Editing an antibody against a bacterial carrier domain-containing protein

The target is a bacterial carrier domain-containing protein, or possibly one domain of it: MSVQGVSEIFGRVLRVRDVRAESDFFTLGGDSLLATRVLSAVARDYGVELSFDDFAAAPTPAALAERIASRR

The starting antibody Fv, numbered sequentially along each chain, is: VH: EVQLVQSGAEVKKPGSSVKVSCKASGGSFSDYAISWVRQAPGQGLEWMGVIDRRFDLTDYAQKFQGRVTITADESTSTAYMELSSLRSEDTAVYYCARSLEPDEINVLGYWGQGTLVTVSS VL: NFMLTQPHSVSESPGKTVTISCTRSSGSIGVYYVQWYQQRPGSAPTTVIYRDDERPSGVPDRFSGSIDSSSNSASLTISGLKTEDEADYYCQSTDSSSPAAVFGGGTKLTVL

Folding the sequences together gives this model.
């Protein structure tokens, strides 16, 4: 499932371990610039181009993975 | 395989500037961040800054803010670091390093051979 | 802002095991990934561990990394020491506030 894959993307971009399915990207110290890196990685790994509005509405691995799945 | 080849050693006078080049080969240049790290004689590693052209990111350690400029030329796969207003304590080996992965820019996966810059009167 | 503190030097005999510590001054070591770099005399650094315990291709499995949350430290462990392991070792970490790479002060490993 892409939840684990998105969690790994969060961890690489934020430079942290222990990203859980419910971890909020911005609470972990993310910002809009770092969110852009996540979206770039999602496009590369899953072939799905999401907007920042998509990300802001779904800023956890679980929620973002649902957005990715719905667009595939 | 990824290689980073830096320009040769330089001897500079206090108050002048130096520009060190770092040419990448054996992999994509524009997808990865390039960091600059220096090491004074007998001392440890000191991060200076990073460039990531994908996101128009250039960021510098506060210590060097205002004196350092990091740029890149994608057409030649070359990054540059320019340090101005040189002082004797800027004598060091200057390294460039490419990130290991595109998304993890502070993991310095590949290193150049280093460029010795000596600042003396 | 934080610092990473390493012992200045460690030594051990060929074939034995050495552990190099890296203690974080503020914030939890267990949150942000730790990298380790090896620098042999006269050479550029190379990466031996990233993301706490991952080895780049070509790094032998006798190099390992670990995290100890109770002491707020990371460790590099080198088993089966060889004379070629004689080098300076640097830990490195960060936080999410900047892309900066914060290095420890370095540890000189001597293989007797």
């Amino acid at each position: 499932m892409s939840v684990q894959g998105v969690s790994e993307i969060f961890g690489r971009v934020l430079r942290v371990r222990d990203v859980r399915a419910e971890s909020d990207f911005f609470t972990l110290g993310g910002d809009s610039l770092l969110a852009t890196r996540v979206l770039s990685a999602v496009a590369r790994d899953y072939g799905v181009e999401l907007s920042f509005d998509d990300f802001a509405a779904a800023p956890t691995p679980a929620a973002l993975a649902e957005r990715i799945a719905s667009r595939r | 395989e990824v290689q980073l080849v830096q320009s040769g050693a330089e001897v500079k006078k206090p108050g002048s500037s130096v520009k060190v080049s770092c040419k990448a080969s054996g992999g994509s240049f524009s997808d990865y961040a390039i960091s600059w790290v220096r090491q004074a004689p007998g001392q440890g590693l000191e991060w200076m800054g990073v460039i990531d052209r994908r996101f128009d990111l250039t960021d510098y350690a506060q210590k060097f803010q205002g004196r350092v400029t990091i740029t890149a030329d994608e057409s030649t796969s070359t990054a540059y670091m320019e340090l101005s207003s040189l002082r004797s304590e800027d004598t060091a080996v200057y390294y460039c390093a490419r990130s290991l992965e595109p998304d993890e820019i502070n993991v310095l996966g590949y290193w150049g051979q280093g460029t010795l810059v000596t600042v003396s009167s | 802002n934080f610092m990473l503190t390493q012992p200045h030097s460690v030594s051990e005999s060929p074939g034995k095991t050495v552990t190099i510590s890296c203690t974080r001054s503020s914030g939890s070591i267990g949150v942000y990934y730790v990298q380790w770099y090896q620098q042999r005399p006269g050479s550029a650094p190379t990466t031996v561990i990233y993301r706490d315990d991952e080895r780049p291709s070509g790094v032998p499995d006798r190099f390992s990394g670990s995290i100890d949350s109770s002491s707020n430290s990371a460790s590099l462990t080198i088993s089966g020491l060889k004379t070629e392991d004689e080098a300076d070792y640097y830990c490195q970490s960060t936080d999410s506030s900047s892309p900066a790479a914060v290095f420890g002060g370095g540890t000189k490993l001597t293989v007797l």

Every structure and binding outcome here is computed, and none comes from a measurement.

What happens when the starting design, our first reference, takes heavy I105A/light D52G? Predicted binding is weaker. In the reference, heavy I105 rests against target R37 and light D52 forms a salt bridge with target R17. The edits remove nonpolar bulk and a complementary charge, so either could be responsible, and the mutant has no reliable pose to inspect.

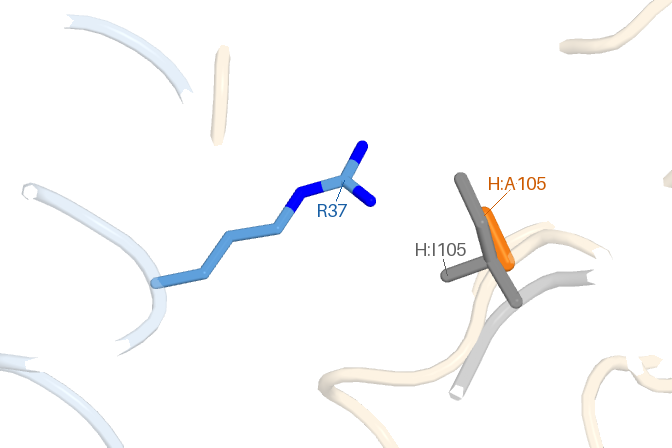
Heavy I105A is shown by target R37, with the old side chain gray, the new one orange and the target blue. The close-ups each come from a single predicted structure, whose polar contacts are dashed; some don't hold up in repeat predictions, and the text doesn't count them.

What does heavy E101D do in CDR-H3? Predicted affinity increases, and this mutant becomes the reference. Both acids form a salt bridge with target R12, so the contacts alone do not explain the gain. Aspartate, one methylene shorter, may give up less freedom in making the same pairing.

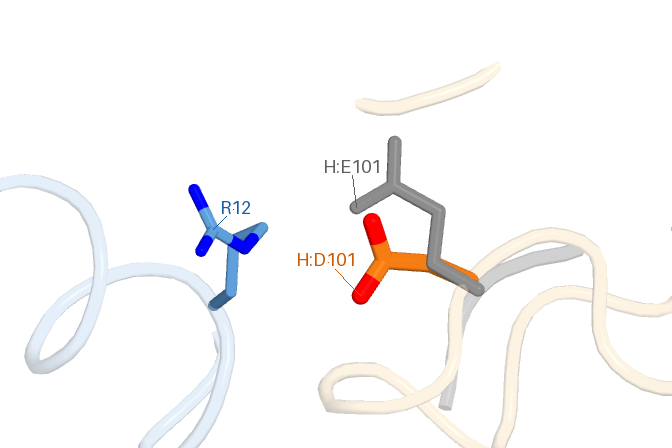
Heavy E101D is shown beside target R12.

How does heavy F55I fare in CDR-H2? Predicted affinity decreases sharply. The phenylalanine lies against T36, R37 and S40 on a target helix, whereas the mutant cannot be placed with confidence. Isoleucine is also hydrophobic, which suggests that the ring's reach and flat face are what suit this surface.

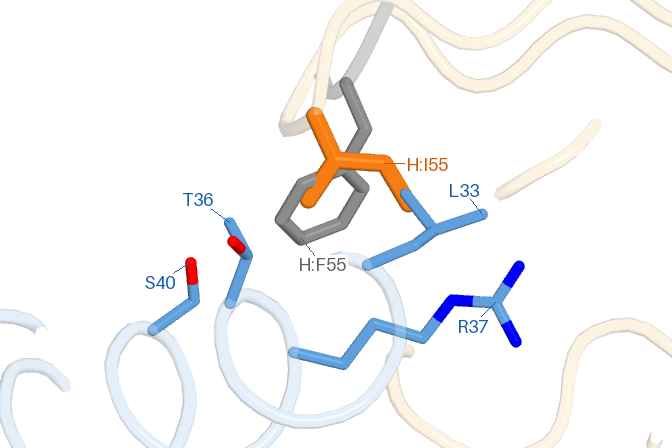
Heavy F55I appears with target L33, T36, R37 and S40.

What about light Y32P/S98D? The predicted effect is negative. Light Y32 touches target V16, but proline sits against target R15 instead, and the backbone hydrogen bond from light 98 to that arginine disappears. Neighboring light V31 also loses its contact with target V16 and its backbone pairing with target R17. Proline may distort CDR-L1, though the edits are not tested apart.

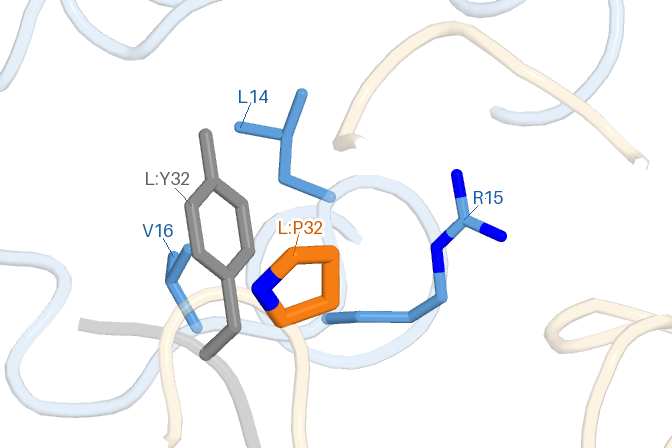
Light Y32P is drawn with target L14, R15 and V16.

Where does light V31I/S96T lead? Predicted binding is stronger, and both edits enter the reference. Light I31 keeps valine's contacts. Light S96 only grazes the target, while threonine nestles against target L14 and G29, hydrogen-bonds to the L14 backbone and uses its own backbone to bond with target R15. The backbones of light I29, G30 and Y32 also make hydrogen bonds to target R17 that the preceding reference lacks. The contacts point toward threonine, but do not isolate its share.

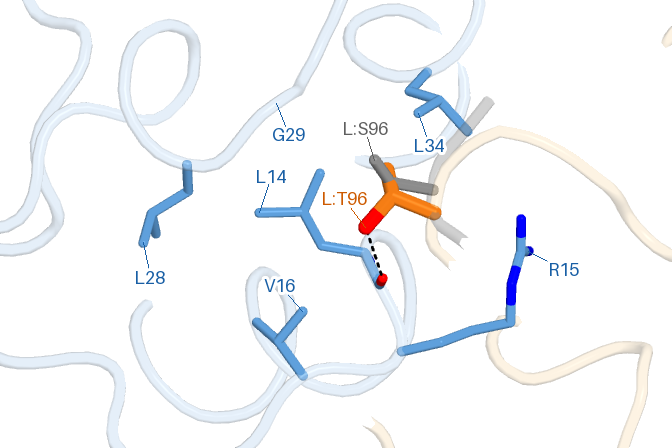
Light S96T sits among target L14, R15, V16, L28, G29 and L34.

How does the new reference respond to light Y32K? Predicted binding is far weaker, and no dependable pose emerges. Tyrosine leans on target V16 while its backbone bonds to target R17. Lysine gives up the ring and brings a positive charge near target R15 and R17, probably costing packing and adding repulsion.

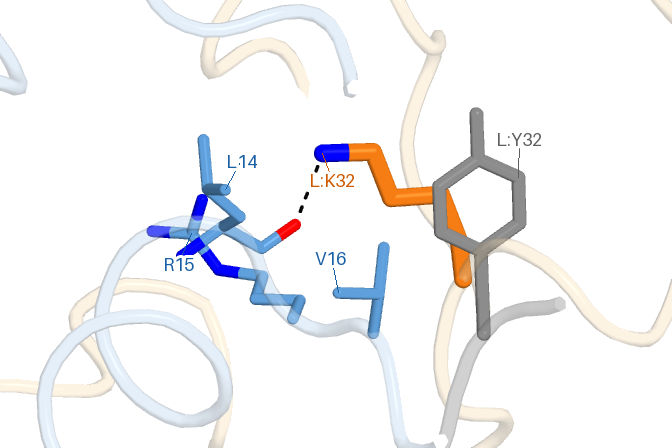
Light Y32K is shown near target L14, R15 and V16.

What follows from light I31T/S98A? The pair is predicted to diminish binding. Polar threonine at light 31 loses isoleucine's packing against target V16 and its backbone pairing with target R17. Light 98 no longer bonds to target R15 through its backbone. Heavy I105 regains contact with target R37, apparently too little to offset a looser hold on the target loop.

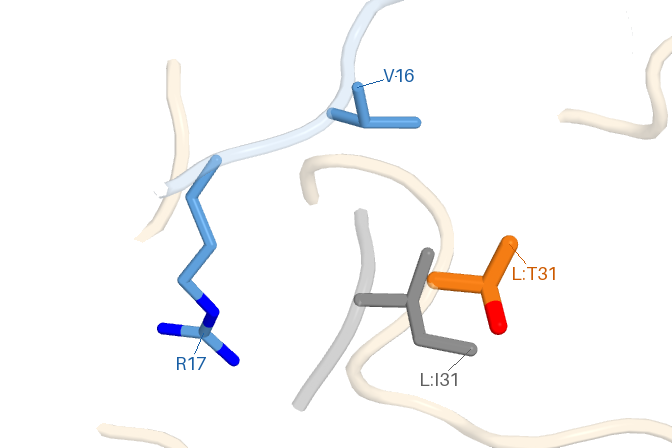
Light I31T appears beside target V16 and R17.

And heavy L57E/light I31V? Predicted affinity is essentially unchanged, so the reference stays. Glutamate turns a glancing contact with target R37 into a salt bridge, and valine preserves isoleucine's contacts with target V16 and R17. Both edits may be neutral, or their effects may cancel.

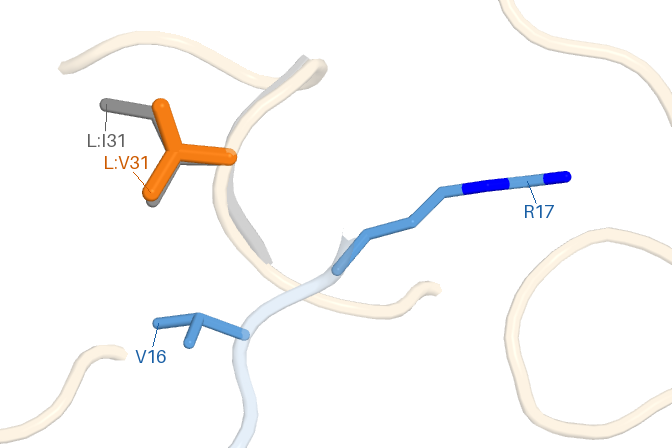
Light I31V is drawn next to target V16 and R17.

What is the effect of heavy D52N/light I31A? Predicted affinity decreases greatly. Asparagine removes the charge that pairs heavy D52 with target R37, and alanine removes most of the side chain that meets target V16. Both are plausible costs, but the mutant's placement is too uncertain to show which contacts survive.

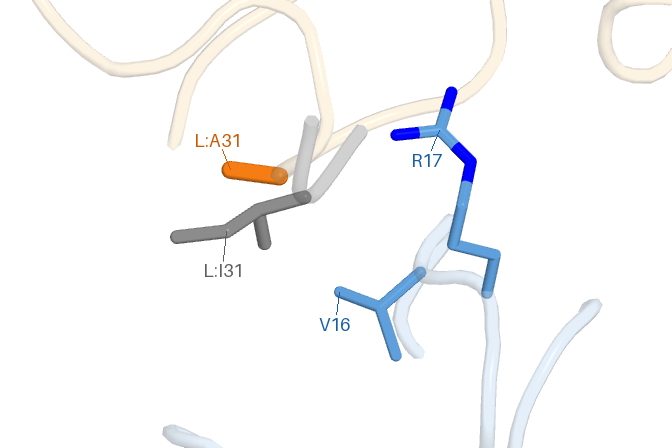
Light I31A, laid onto the reference's pose, is shown with target V16 and R17.

How does light Y33W/S98Q turn out? Predicted binding is weaker. Tryptophan extends tyrosine's packing against target R15, V16 and R17 to target G11 and R12, but the hydrogen bonds to the backbones of R15 and V16 are gone. Light Q98 keeps serine's backbone bond to target R15. Broader contact seems not to repay the lost bonds in this mutant.

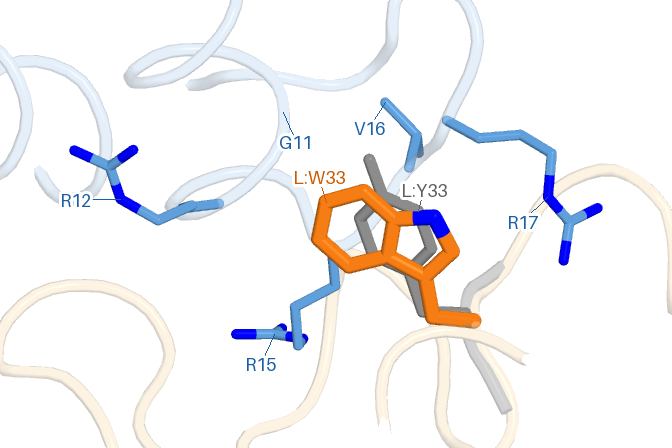
Light Y33W is shown with target G11, R12, R15, V16 and R17.

What does light Y33W/T94S do? It is predicted to boost binding and becomes the reference. Here tryptophan lies against target V16 and R17 and keeps the backbone pairing with target R15, though not the bond to V16. Light T94 presses against target R15, which serine hardly reaches. Tryptophan's effect may depend on its partner edit: the smaller serine might make room for it, or glutamine might be the previous mutant's liability.

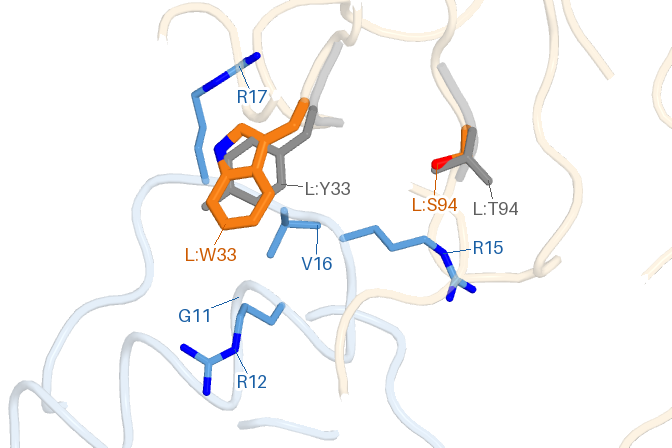
Light Y33W/T94S is shown with target G11, R12, R15, V16 and R17.

What comes of heavy E104W? The predicted effect is about neutral, and the edit is not kept. Tryptophan retains glutamate's contact with target R12 and also reaches target R15, while heavy P102 meets target R44 and heavy I105 meets target R37. Light R51 no longer sits close to the like charge of target R12. However, heavy D103 loses its packing against target R12, as does heavy N106 against target R15, so gains and losses may balance.

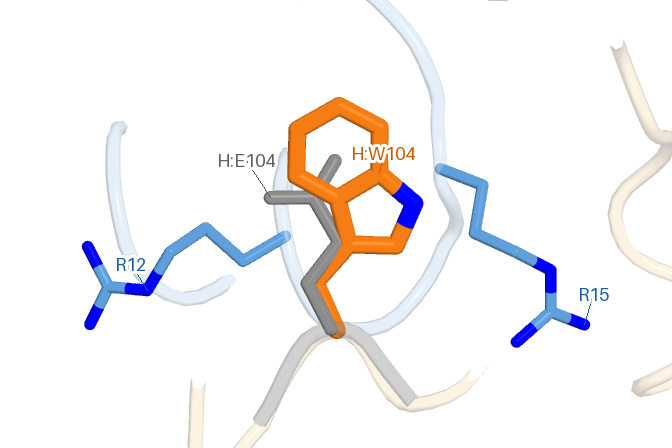
Heavy E104W appears alongside target R12 and R15.

What happens with heavy F55I/light T96A? Predicted binding is much weaker, with no trustworthy model of the complex. The edits remove the ring that covers target R37 and S40 and the threonine that fits against target L14 and G29. Heavy F55I alone is very costly in an earlier reference, so it could account for this result without any contribution from alanine.

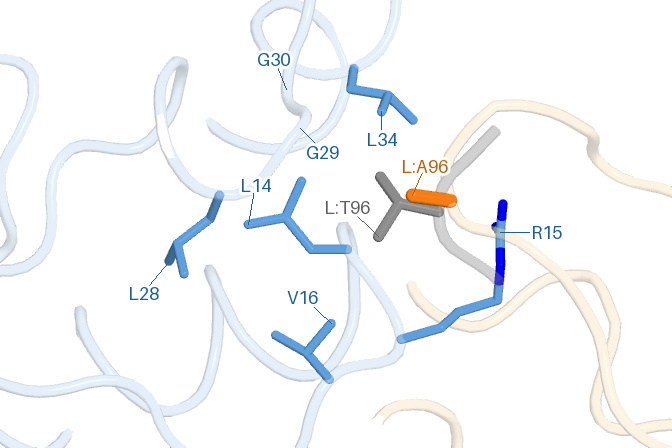
Light T96A is drawn among target L14, R15, V16, L28, G29, G30 and L34.

How about heavy N106K/light V34D? The predicted effect is strongly negative, and the binding geometry is left unresolved. Heavy N106 rests on target R15, where lysine would probably be repelled. Light V34 only brushes target R17, and aspartate there might disturb the support of CDR-L1 more than it attracts the arginine. Neither explanation is tested alone.

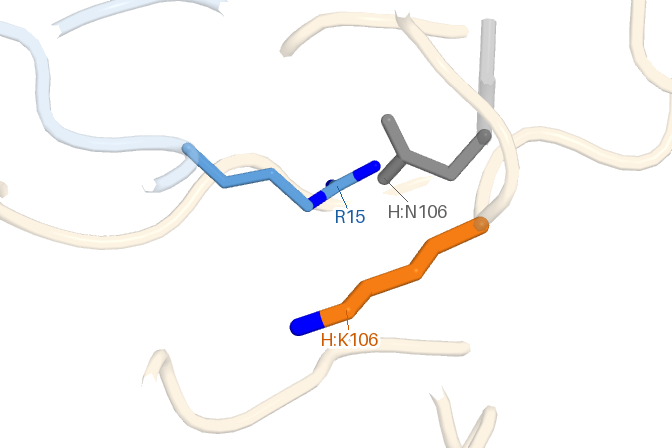
Heavy N106K is shown next to target R15.

What does light G30S/T96V bring? Predicted affinity decreases. Light S30 keeps glycine's backbone bond to target R17, and light Y32 gains contact with target R15. Valine, shaped much like threonine, still fits against target L14 and G29, but the hydrogen bonds to target L14 and R15 vanish. That suggests the threonine hydroxyl matters, although replacing a flexible glycine could also contribute.

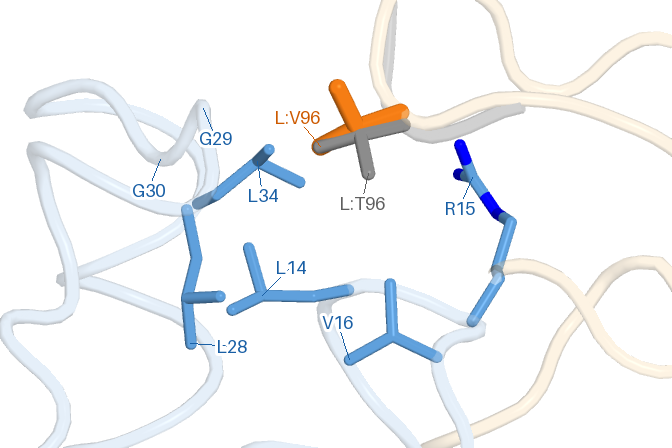
Light T96V appears among target L14, R15, V16, L28, G29, G30 and L34.

The best design overall carries heavy E101D and light V31I/Y33W/T94S/S96T. Its predicted binding is far stronger than the starting design's, and its interface is modelled with moderate confidence. Its sequence is: VH: EVQLVQSGAEVKKPGSSVKVSCKASGGSFSDYAISWVRQAPGQGLEWMGVIDRRFDLTDYAQKFQGRVTITADESTSTAYMELSSLRSEDTAVYYCARSLDPDEINVLGYWGQGTLVTVSS VL: NFMLTQPHSVSESPGKTVTISCTRSSGSIGIYWVQWYQQRPGSAPTTVIYRDDERPSGVPDRFSGSIDSSSNSASLTISGLKTEDEADYYCQSSDTSSPAAVFGGGTKLTVL

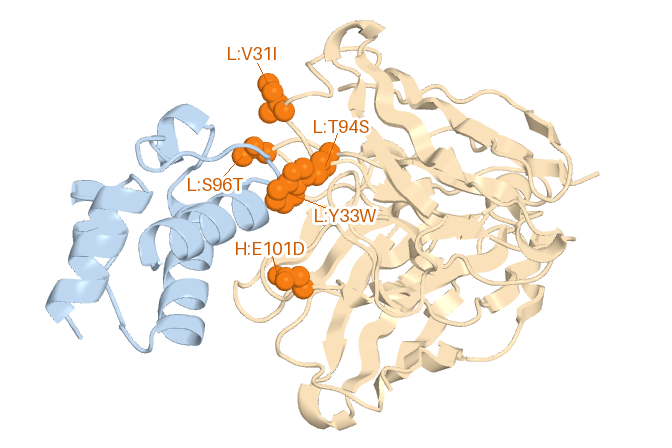
The final complex is shown with the target pale blue, the binder pale orange and the side chains that differ from the start as orange spheres.

For this arginine-rich site, the predictions favor well-placed acids: aspartate at heavy 101 for target R12, at heavy 103 for target R12 and R44, at heavy 52 for target R37 and at light 52 for target R17. They also favor keeping the phenylalanine ring at heavy 55 against the target helix.

Along the target stretch from L14 to R17, they favor a light chain that combines backbone hydrogen bonds with close packing. That means isoleucine or perhaps valine at light 31, tyrosine at light 32, tryptophan at light 33 together with serine at light 94, threonine at light 96 and serine at light 98, though most of these preferences rest on paired edits. The predictions argue against lysine beside the target's arginines, trimming the hydrophobic side chains at the interface, and edits that add surface contact while giving up backbone hydrogen bonds.